The target is a DUF1330 domain-containing protein: MSKGYWVVAYRSISDPAKSAAYVKLAVPVVEKAKGRFLTLGGQVVAHEAGVAERTVVIEFDSFELAVATHDSEDYQKALTVLGDGADRDFRIVEGAD

The starting binder is a nanobody, numbered sequentially along its chain: EVKLVESGGGLVQPGGSLRLSCAASGFDFDLYLMGWYRQTPGKQRDLVADIFTSNFKRYGDSVKGRFTISRDNTKNTVYLQMNSLKPEDTAVYYCAALSLVFSGERYWGQGTQVTVSS

Co-folded model of the target and the binder:
Amino acid sequence: MSKGYWVVAYRSISDPAKSAAYVKLAVPVVEKAKGRFLTLGGQVVAHEAGVAERTVVIEFDSFELAVATHDSEDYQKALTVLGDGADRDFRIVEGAD
Amino acid sequence: EVKLVESGGGLVQPGGSLRLSCAASGFDFDLYLMGWYRQTPGKQRDLVADIFTSNFKRYGDSVKGRFTISRDNTKNTVYLQMNSLKPEDTAVYYCAALSLVFSGERYWGQGTQVTVSS
């Protein structure tokens, strides 16, 4: 069974308070789904069209679980709290395993 | 101003225990990944443990089962309980803080020496 990955590359954070509130709601959702943070707020080096902003990579036990976690009621509530506080390139991708 | 102050290091015999503390100030503690790293001379700092929430803790393989990380958000303090200490645990231990909201470098404390020797 292939792993699933959230790859969340921020382009900008216009409202840090909304972003902080989102993080507090989103982290428990990821933990309940047994997601594993492979990156978290660390240093970013950008090339080409990349942006040197917060980049989060989360591994899930399956691609289907990664999609379901994003679509879950509790995660969608966290997204409502984020609102327009950040602009993100959010991709869910199937692992090569 | 971000400040991380470690305490609790010292000299201990193999098989002994130590409890490290790191008092943090200058940031919203709840929004930071807190951790402990260690460094021996000539080597890079290695992750010992970090903690996101009480339910999200990570440990380096060599300390798993022997060390326990915890945090008290009301005291802005992160702890490392180190049990069954071995000579290879000898290092300078650094408290580290990493923002959950913005990307950036880790903030580091000054370090506390832990020496395990017979």
């Amino acid at each position: 069974m292939s792993k699933g990955y959230w790859v969340v590359a921020y382009r900008s954070i216009s409202d840090p308070a909304k972003s902080a509130a989102y993080v507090k709601l989103a982290v428990p959702v990821v933990e309940k789904a047994k997601g594993r943070f492979l990156t978290l707020g660390g240093q970013v080096v950008a090339h080409e069209a990349g942006v040197a902003e917060r980049t989060v990579v989360i591994e899930f036990d399956s691609f289907e679980l990664a999609v379901a976690t994003h679509d879950s009621e509790d995660y969608q509530k966290a997204l409502t709290v984020l609102g327009d506080g950040a602009d993100r390139d959010f991709r869910i991708v199937e692992g090569a395993d | 101003e971000v400040k991380l102050v470690e305490s609790g290091g010292g000299l201990v015999q193999p098989g002994g225990s130590l409890r490290l503390s790191c008092a943090a100030s200058g940031f919203d503690f709840d929004l930071y990944l807190m951790g402990w790293y260690r460094q021996t001379p000539g080597k890079q700092r290695d992750l010992v443990a970090d903690i996101f929430t009480s339910n999200f803790k990570r440990y380096g393989d060599s300390v798993k089962g022997r060390f326990t990380i915890s945090r008290d958000n009301t005291k802005n303090t992160v702890y490392l309980q180190m049990n069954s200490l071995k000579p290879e645990d000898t290092a300078v231990y650094y408290c580290a803080a990493l923002s959950l909201v913005f990307s950036g470098e880790r903030y580091w404390g000054q370090g506390t020496q832990v020496t395990v020797s017979s």

All structures and binding changes here are computed predictions, not laboratory measurements.

## Variant 1

Binder R58 grazes target F37, while binder L98 and E105 rest on target G41 and Q43. Is R58H+L98Y+E105D predicted to make the binder stick better?

No, predicted binding worsens, so the starting design remains the incumbent, the best so far. Without a reliable pose, the cause is unclear.

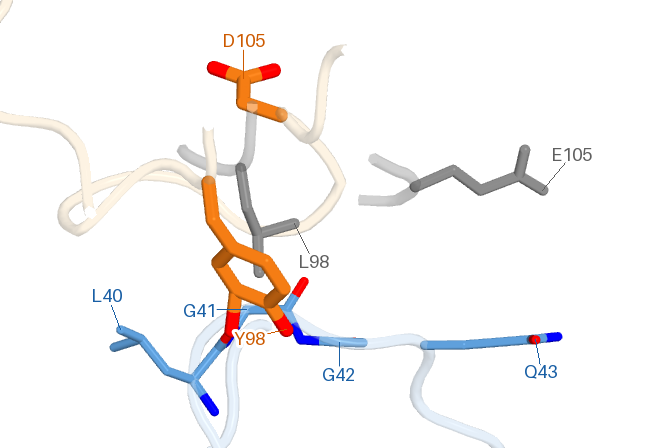
L98Y and E105D near target G41 and Q43, with old side chains gray, new ones orange and target residues blue. In every panel, a dashed line is a polar contact in that particular model; the text goes by what most predictions agree on, which may be fewer bonds.

## Variant 2

Binder F52 lies against target V27 and L40, and binder S99 skims target G41 and R54. Binder L100 touches target L40 and makes a backbone hydrogen bond to target R54. Is F52V+S99E+L100E predicted to strengthen or weaken binding?

It is predicted to weaken it greatly. No dependable pose emerges; shrinking a ring and adding charge may both suit this hydrophobic patch poorly.

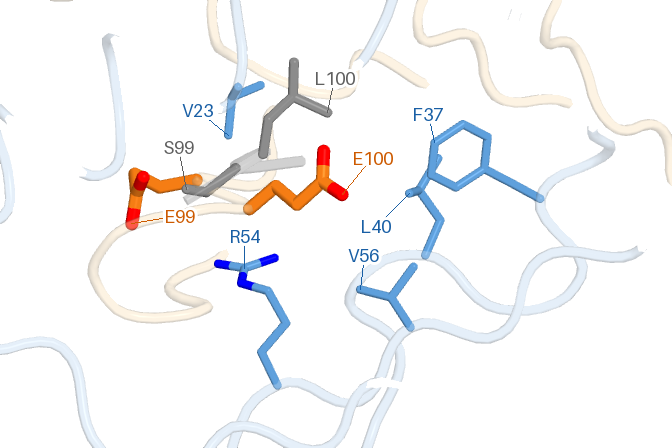
L100E and S99E near target L40 and R54.

## Variant 3

In CDR3, L98 meets target G41, F102 meets target I13 and P16, and S103 meets target R54. Which is modelled to bind more tightly, L98D+F102I+S103P or the incumbent?

Neither; they look equivalent, and the incumbent stays. Binder D98 and I102 lack stable contacts, and P103 only brushes target E53. The contacts do not explain why this costs so little.

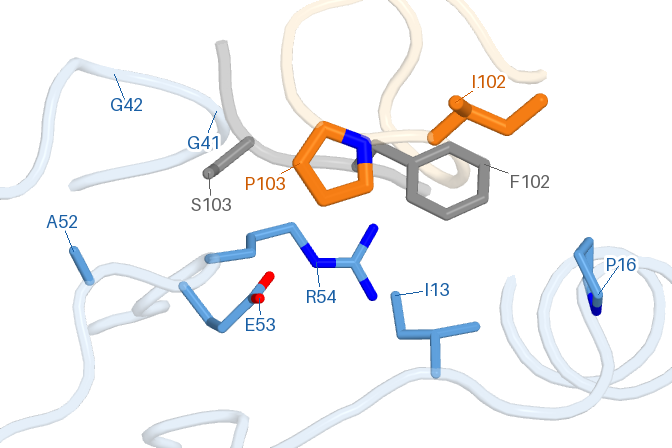
S103P and F102I near target I13, P16, E53 and R54.

## Variant 4

Binder L31 sits on target helix residues A20 and K24, binder S54 has no regular partner, and binder L98 touches target G41. Does L31V+S54K+L98Q improve predicted binding, or is it a liability?

It improves predicted binding and becomes the incumbent. Binder V31 fits against target V23 and K24, binder Q98 hydrogen-bonds to the target G41 backbone, and binder K54 stays free. Compact valine may suit the helix, and an amide the loop backbone, but no swap is isolated.

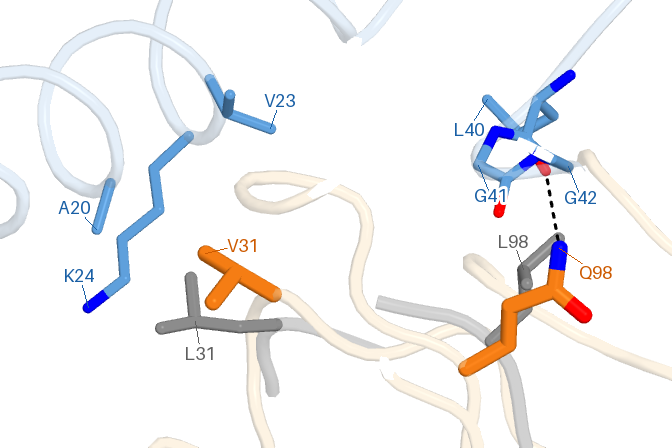
L31V and L98Q near target V23, K24 and G41.

## Variant 5

Binder T53 hydrogen-bonds to target E31, while binder S99 has no lasting contact. Does T53R+S99H retain less predicted affinity than the incumbent?

Yes, it retains less. Binder R53 forms a salt bridge with target E31 and touches target V27 and P28, while binder H99 stays unengaged. Binder F56 trades target L40 for E31, so the salt bridge may come at the expense of hydrophobic packing.

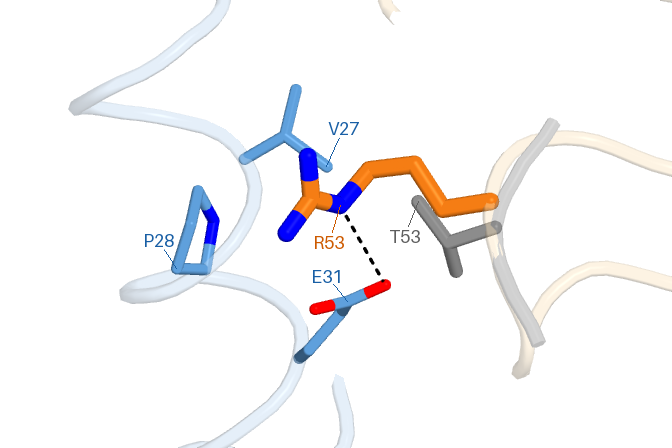
T53R near target V27, P28 and E31.

## Variant 6

N55 in CDR2 only brushes target E31. Is N55G expected to help the binder stick?

No, predicted binding gets worse. Despite new contacts elsewhere, binder T53 loses its hydrogen bond to target E31, and binder F56 leaves target F37 and L40. Glycine's flexibility may unsettle the loop.

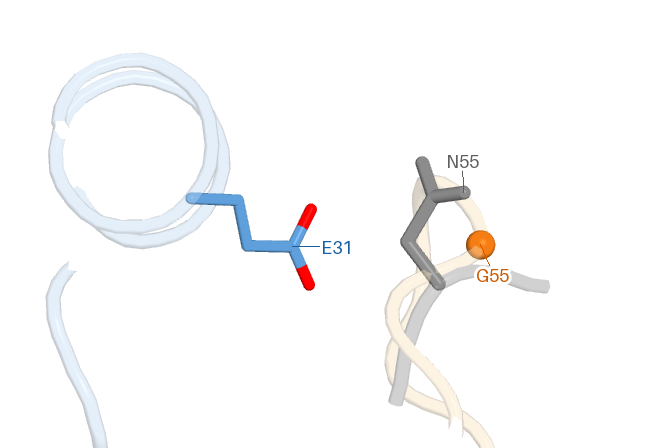
N55G beside target E31.

## Variant 7

F56 in CDR2 lies on target F37 and L40, and F102 in CDR3 on target P16. Is F56Y+F102I predicted to strengthen or weaken binding?

It is predicted to strengthen it greatly, and both swaps join the incumbent. Each new residue keeps the same partners, so the contacts neither explain the gain nor show which swap supplies it.

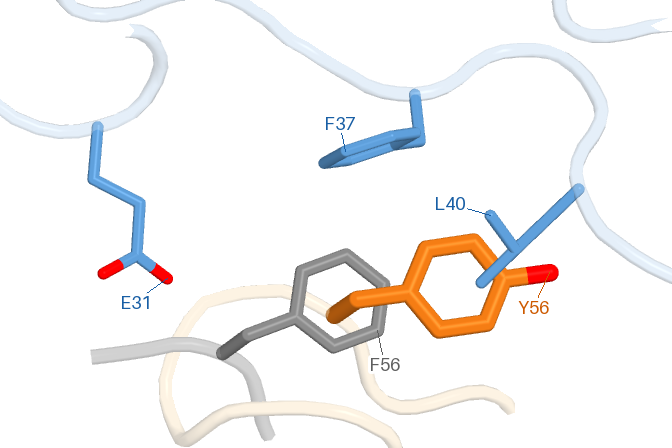
F56Y near target E31, F37 and L40.

## Variant 8

Binder V101 rests on target helix residues S19 and A20. Which is predicted to bind more tightly, V101D or the incumbent?

The incumbent, by far. Binder D101 forms a salt bridge with target R54, binder I102 abandons target P16 for V44, A52 and E53, and binder S103 loses its hydrogen bond to target E53. The charge probably draws CDR3 away from the helix.

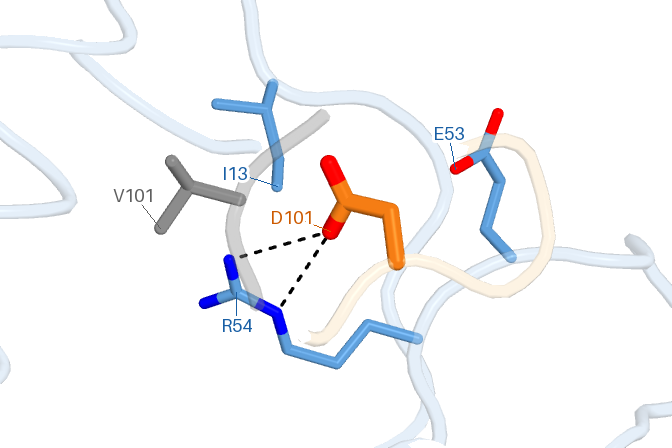
V101D near target I13, E53 and R54, with the old binder laid onto the new pose.

## Variant 9

Binder F52 covers target V27 and L40, while binder N55 grazes target E31. Is F52S+N55D a predicted improvement or a liability?

It is a severe predicted liability, with no trustworthy pose. Serine gives up the ring's hydrophobic surface, and aspartate may repel target E31; either could contribute.

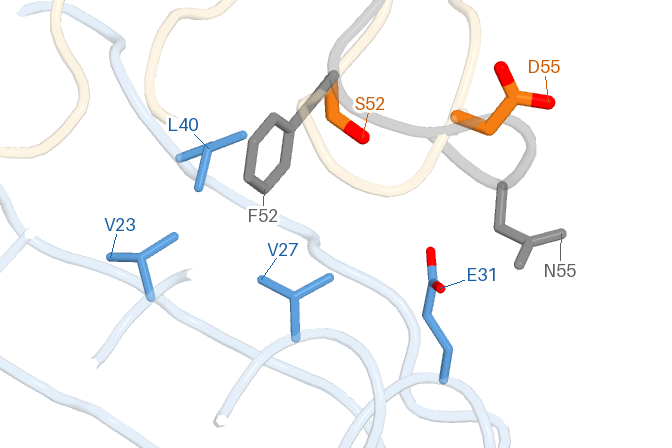
F52S and N55D near target V27, E31 and L40, with the variant laid onto the earlier design's pose.

## Variant 10

Binder F52 contacts target V27 and L40, and binder V101 contacts target S19 and A20. Does F52Y+V101F retain less computed affinity than the incumbent?

Yes, far less. Binder Y52 keeps its partners and F101 adds target V23, but binder S103 loses its bond to target E53. A hydroxyl in a hydrophobic spot or a ring crowding the helix could be responsible.

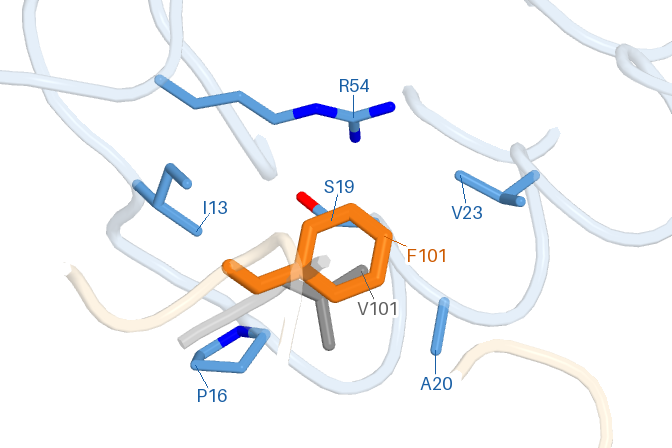
V101F near target S19, A20 and V23.

## Variant 11

Binder Y56 leans on target F37 and L40, and binder V101 on target S19 and A20. Is Y56F+V101I predicted to make the binder stick better?

No, predicted binding stays roughly where it was, and the incumbent stands. Binder F56 keeps both partners, I101 adds target P16 and V23, and binder S103 loses its bond to target E53. The tyrosine hydroxyl seems dispensable, unless the swaps offset each other.

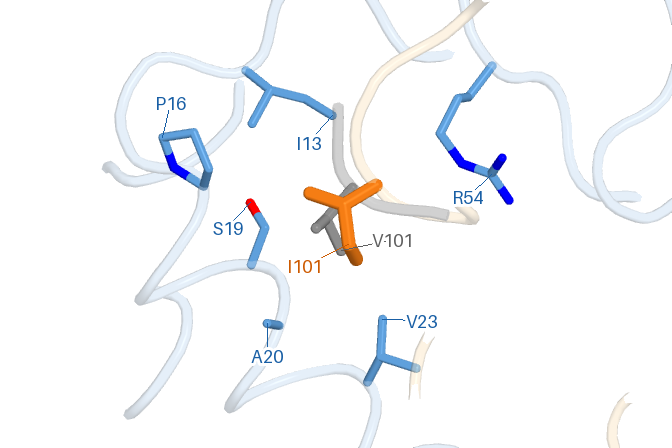
V101I near target P16, S19, A20 and V23.

## Variant 12

V31 in CDR1 nestles against target A20, V23 and K24. Is V31W expected to strengthen or weaken binding?

It is expected to weaken it sharply. Tryptophan keeps target K24 but exchanges A20 and V23 for V27, suggesting it is too large for valine's place on the helix.

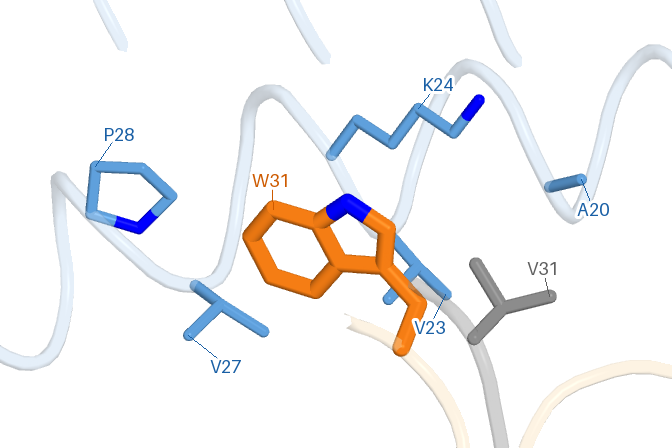
V31W near target A20, V23, K24 and V27.

## Variant 13

Binder Y56 spans target strand residue F37 and loop residue L40. Which binds more tightly in the prediction, Y56V or the incumbent?

The incumbent does. Valine keeps target F37 but loses L40, and contacts elsewhere rearrange. It is probably too short to bridge both.

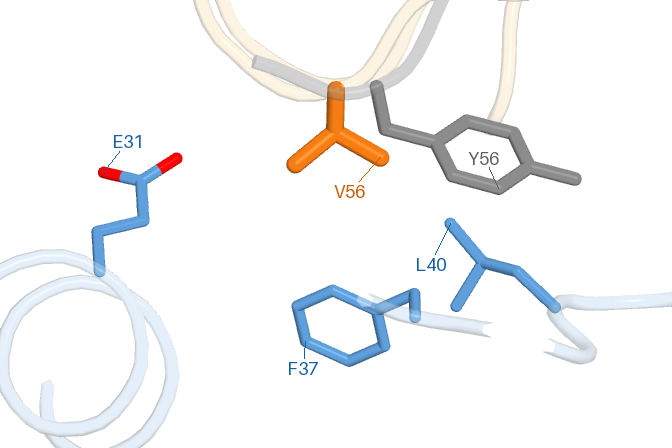
Y56V near target F37 and L40.

## Variant 14

Binder D30 skims target K24, and binder Y56 lies across target F37 and L40. Does D30N+Y56L improve modelled binding, or is it a liability?

It is a predicted liability. Both new residues keep their partners, but binder F52 slips from target L40 to V23. A ring at binder position 56 may help seat F52, although the lost charge at position 30 could also matter.

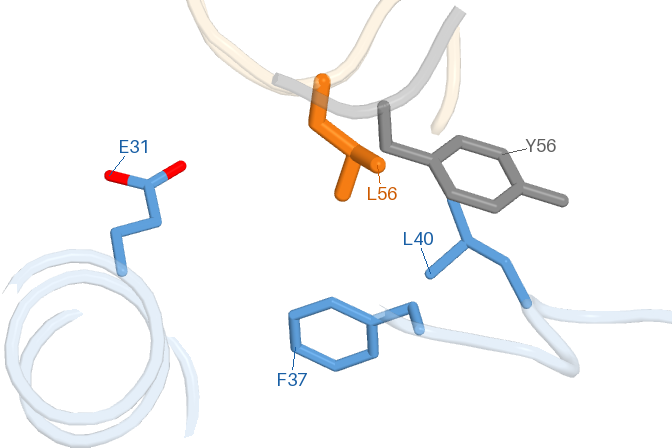
Y56L near target F37 and L40.

## Variant 15

Binder D30 lightly touches target K24, and binder V31 sits among target A20, V23 and K24. Does D30Q+V31F retain less predicted affinity than the incumbent?

Yes, much less. Binder Q30 finds no stable partner, and F31 loses target A20. As with V31W, excess bulk is a plausible cause, though D30Q may share the blame.

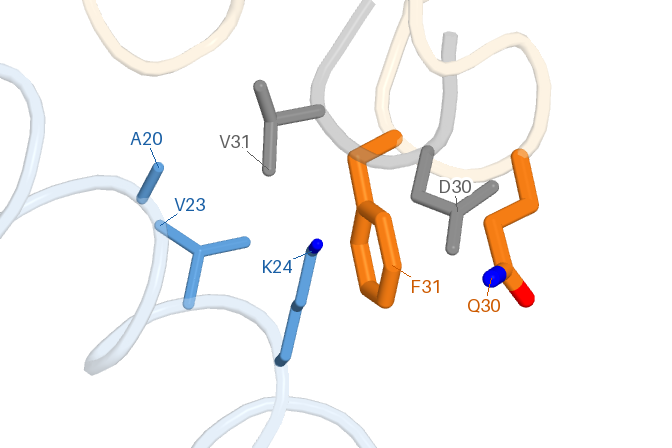
V31F and D30Q near target A20, V23 and K24.

## Variant 16

Binder N55 brushes target E31, and binder V101 meets target S19 and A20. Is N55K+V101W expected to give a better grip on the target?

No, predicted binding is far worse. Binder K55 still only grazes target E31, while binder W101 contacts target I13, P16 and A20. Binder V31 loses target A20, and binder S103 its bond to target E53, so tryptophan may be displacing its neighbours.

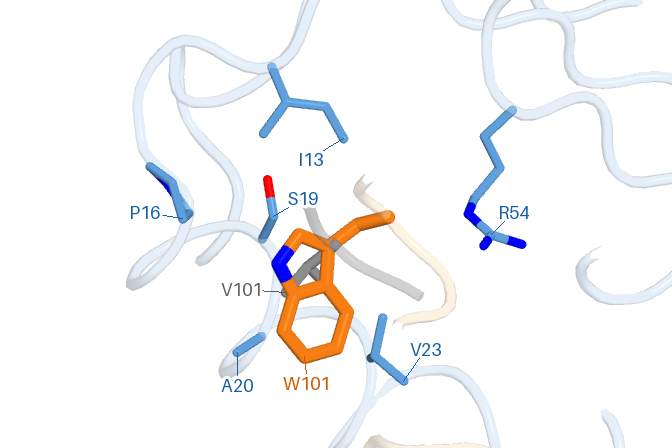
V101W near target I13, P16 and A20.

## Variant 17

Binder N55 sits at the interface edge, just reaching target E31. Is N55S predicted to strengthen or weaken binding?

It is predicted to strengthen it, making this the incumbent. Serine lightly touches target E31, G35 and F37, and binder V101 gains target P16. Such faint contacts explain little, but serine may fit more easily than asparagine without glycine's looseness.

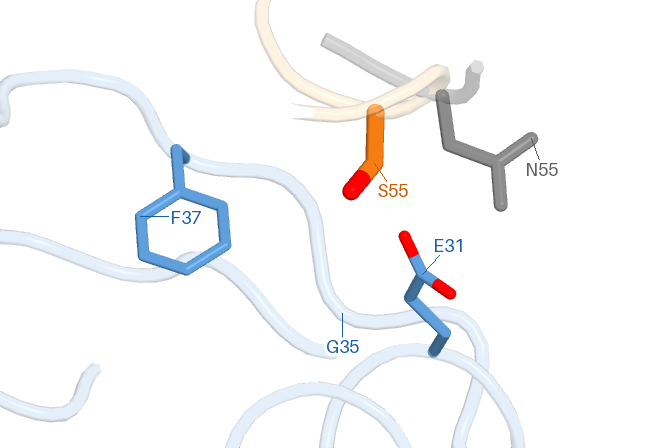
N55S near target E31, G35 and F37.

## Variant 18

Binder S55 skims target E31, G35 and F37, and binder S103 hydrogen-bonds to target E53. Which is modelled to bind more tightly, S55P+S103R or the incumbent?

The incumbent, by a wide margin. Binder P55 presses on target E31, and binder R103 lies along target A52 and E53, hydrogen-bonding to the A52 backbone. Binder L100 loses its packing against target R54. Proline's rigidity or arginine's length may distort the binding loops.

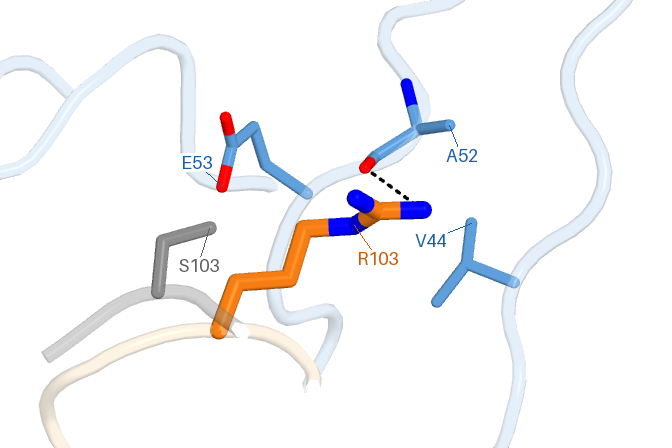
S103R near target V44, A52 and E53.

## Variant 19

Binder V31 touches target A20, V23 and K24, binder M34 has no consistent contact, and binder F52 touches target V27 and L40. Does V31L+M34L+F52L improve predicted binding, or is it a liability?

It is a predicted liability. Binder L31 keeps its partners, L34 stays uninvolved and L52 adds target F37. The pose shifts, however, and binder Y56, L100 and V101 lose their packing against target L40, R54 and P16, respectively. Even conservative swaps may change how the whole binder sits.

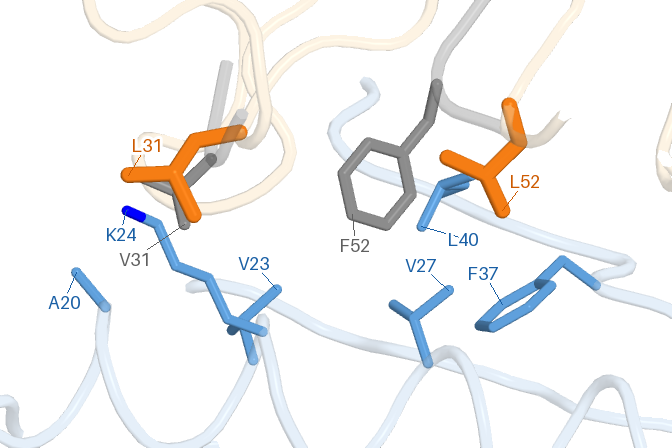
V31L and F52L near target A20, V23, K24, V27, F37 and L40.

## What the target wants

The best design is variant 17, which carries L31V+S54K+N55S+F56Y+L98Q+F102I and is predicted to bind far better than the start, with a confidently modelled interface: EVKLVESGGGLVQPGGSLRLSCAASGFDFDVYLMGWYRQTPGKQRDLVADIFTKSYKRYGDSVKGRFTISRDNTKNTVYLQMNSLKPEDTAVYYCAAQSLVISGERYWGQGTQVTVSS

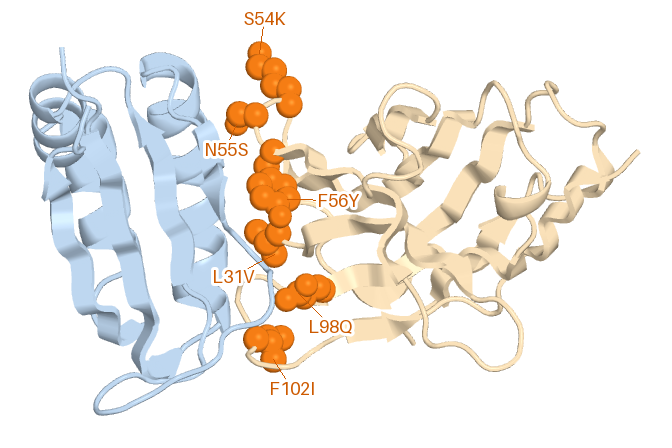
The final complex, with the target pale blue, the binder pale orange and side chains that differ from the start as orange spheres.

Along the target's helical face, the predictions favor compact hydrophobic side chains: binder V31 against target A20, V23 and K24, binder V101 against target P16, S19 and A20, and binder I102 against target P16. Isoleucine appears tolerable at 101.

Around target V27, F37 and L40, they favor rings at binder positions 52 and 56, with phenylalanine at 52 and tyrosine or perhaps phenylalanine at 56. Binder L100 completes this patch and makes a backbone hydrogen bond to target R54.

At the rim, the favored residues are polar. Binder T53 hydrogen-bonds to target E31, binder Q98 to the target G41 backbone and binder S103 to target E53, while binder D28 forms a salt bridge with target K24. Serine is preferred at binder position 55.

The predictions argue against tryptophan at binder position 31, glycine at 55, valine at 56 and aspartate at 101. Rings at 101 and replacements for F52 also fare poorly, though they appear only alongside other swaps. A new salt bridge seems a poor trade here when it costs hydrophobic packing.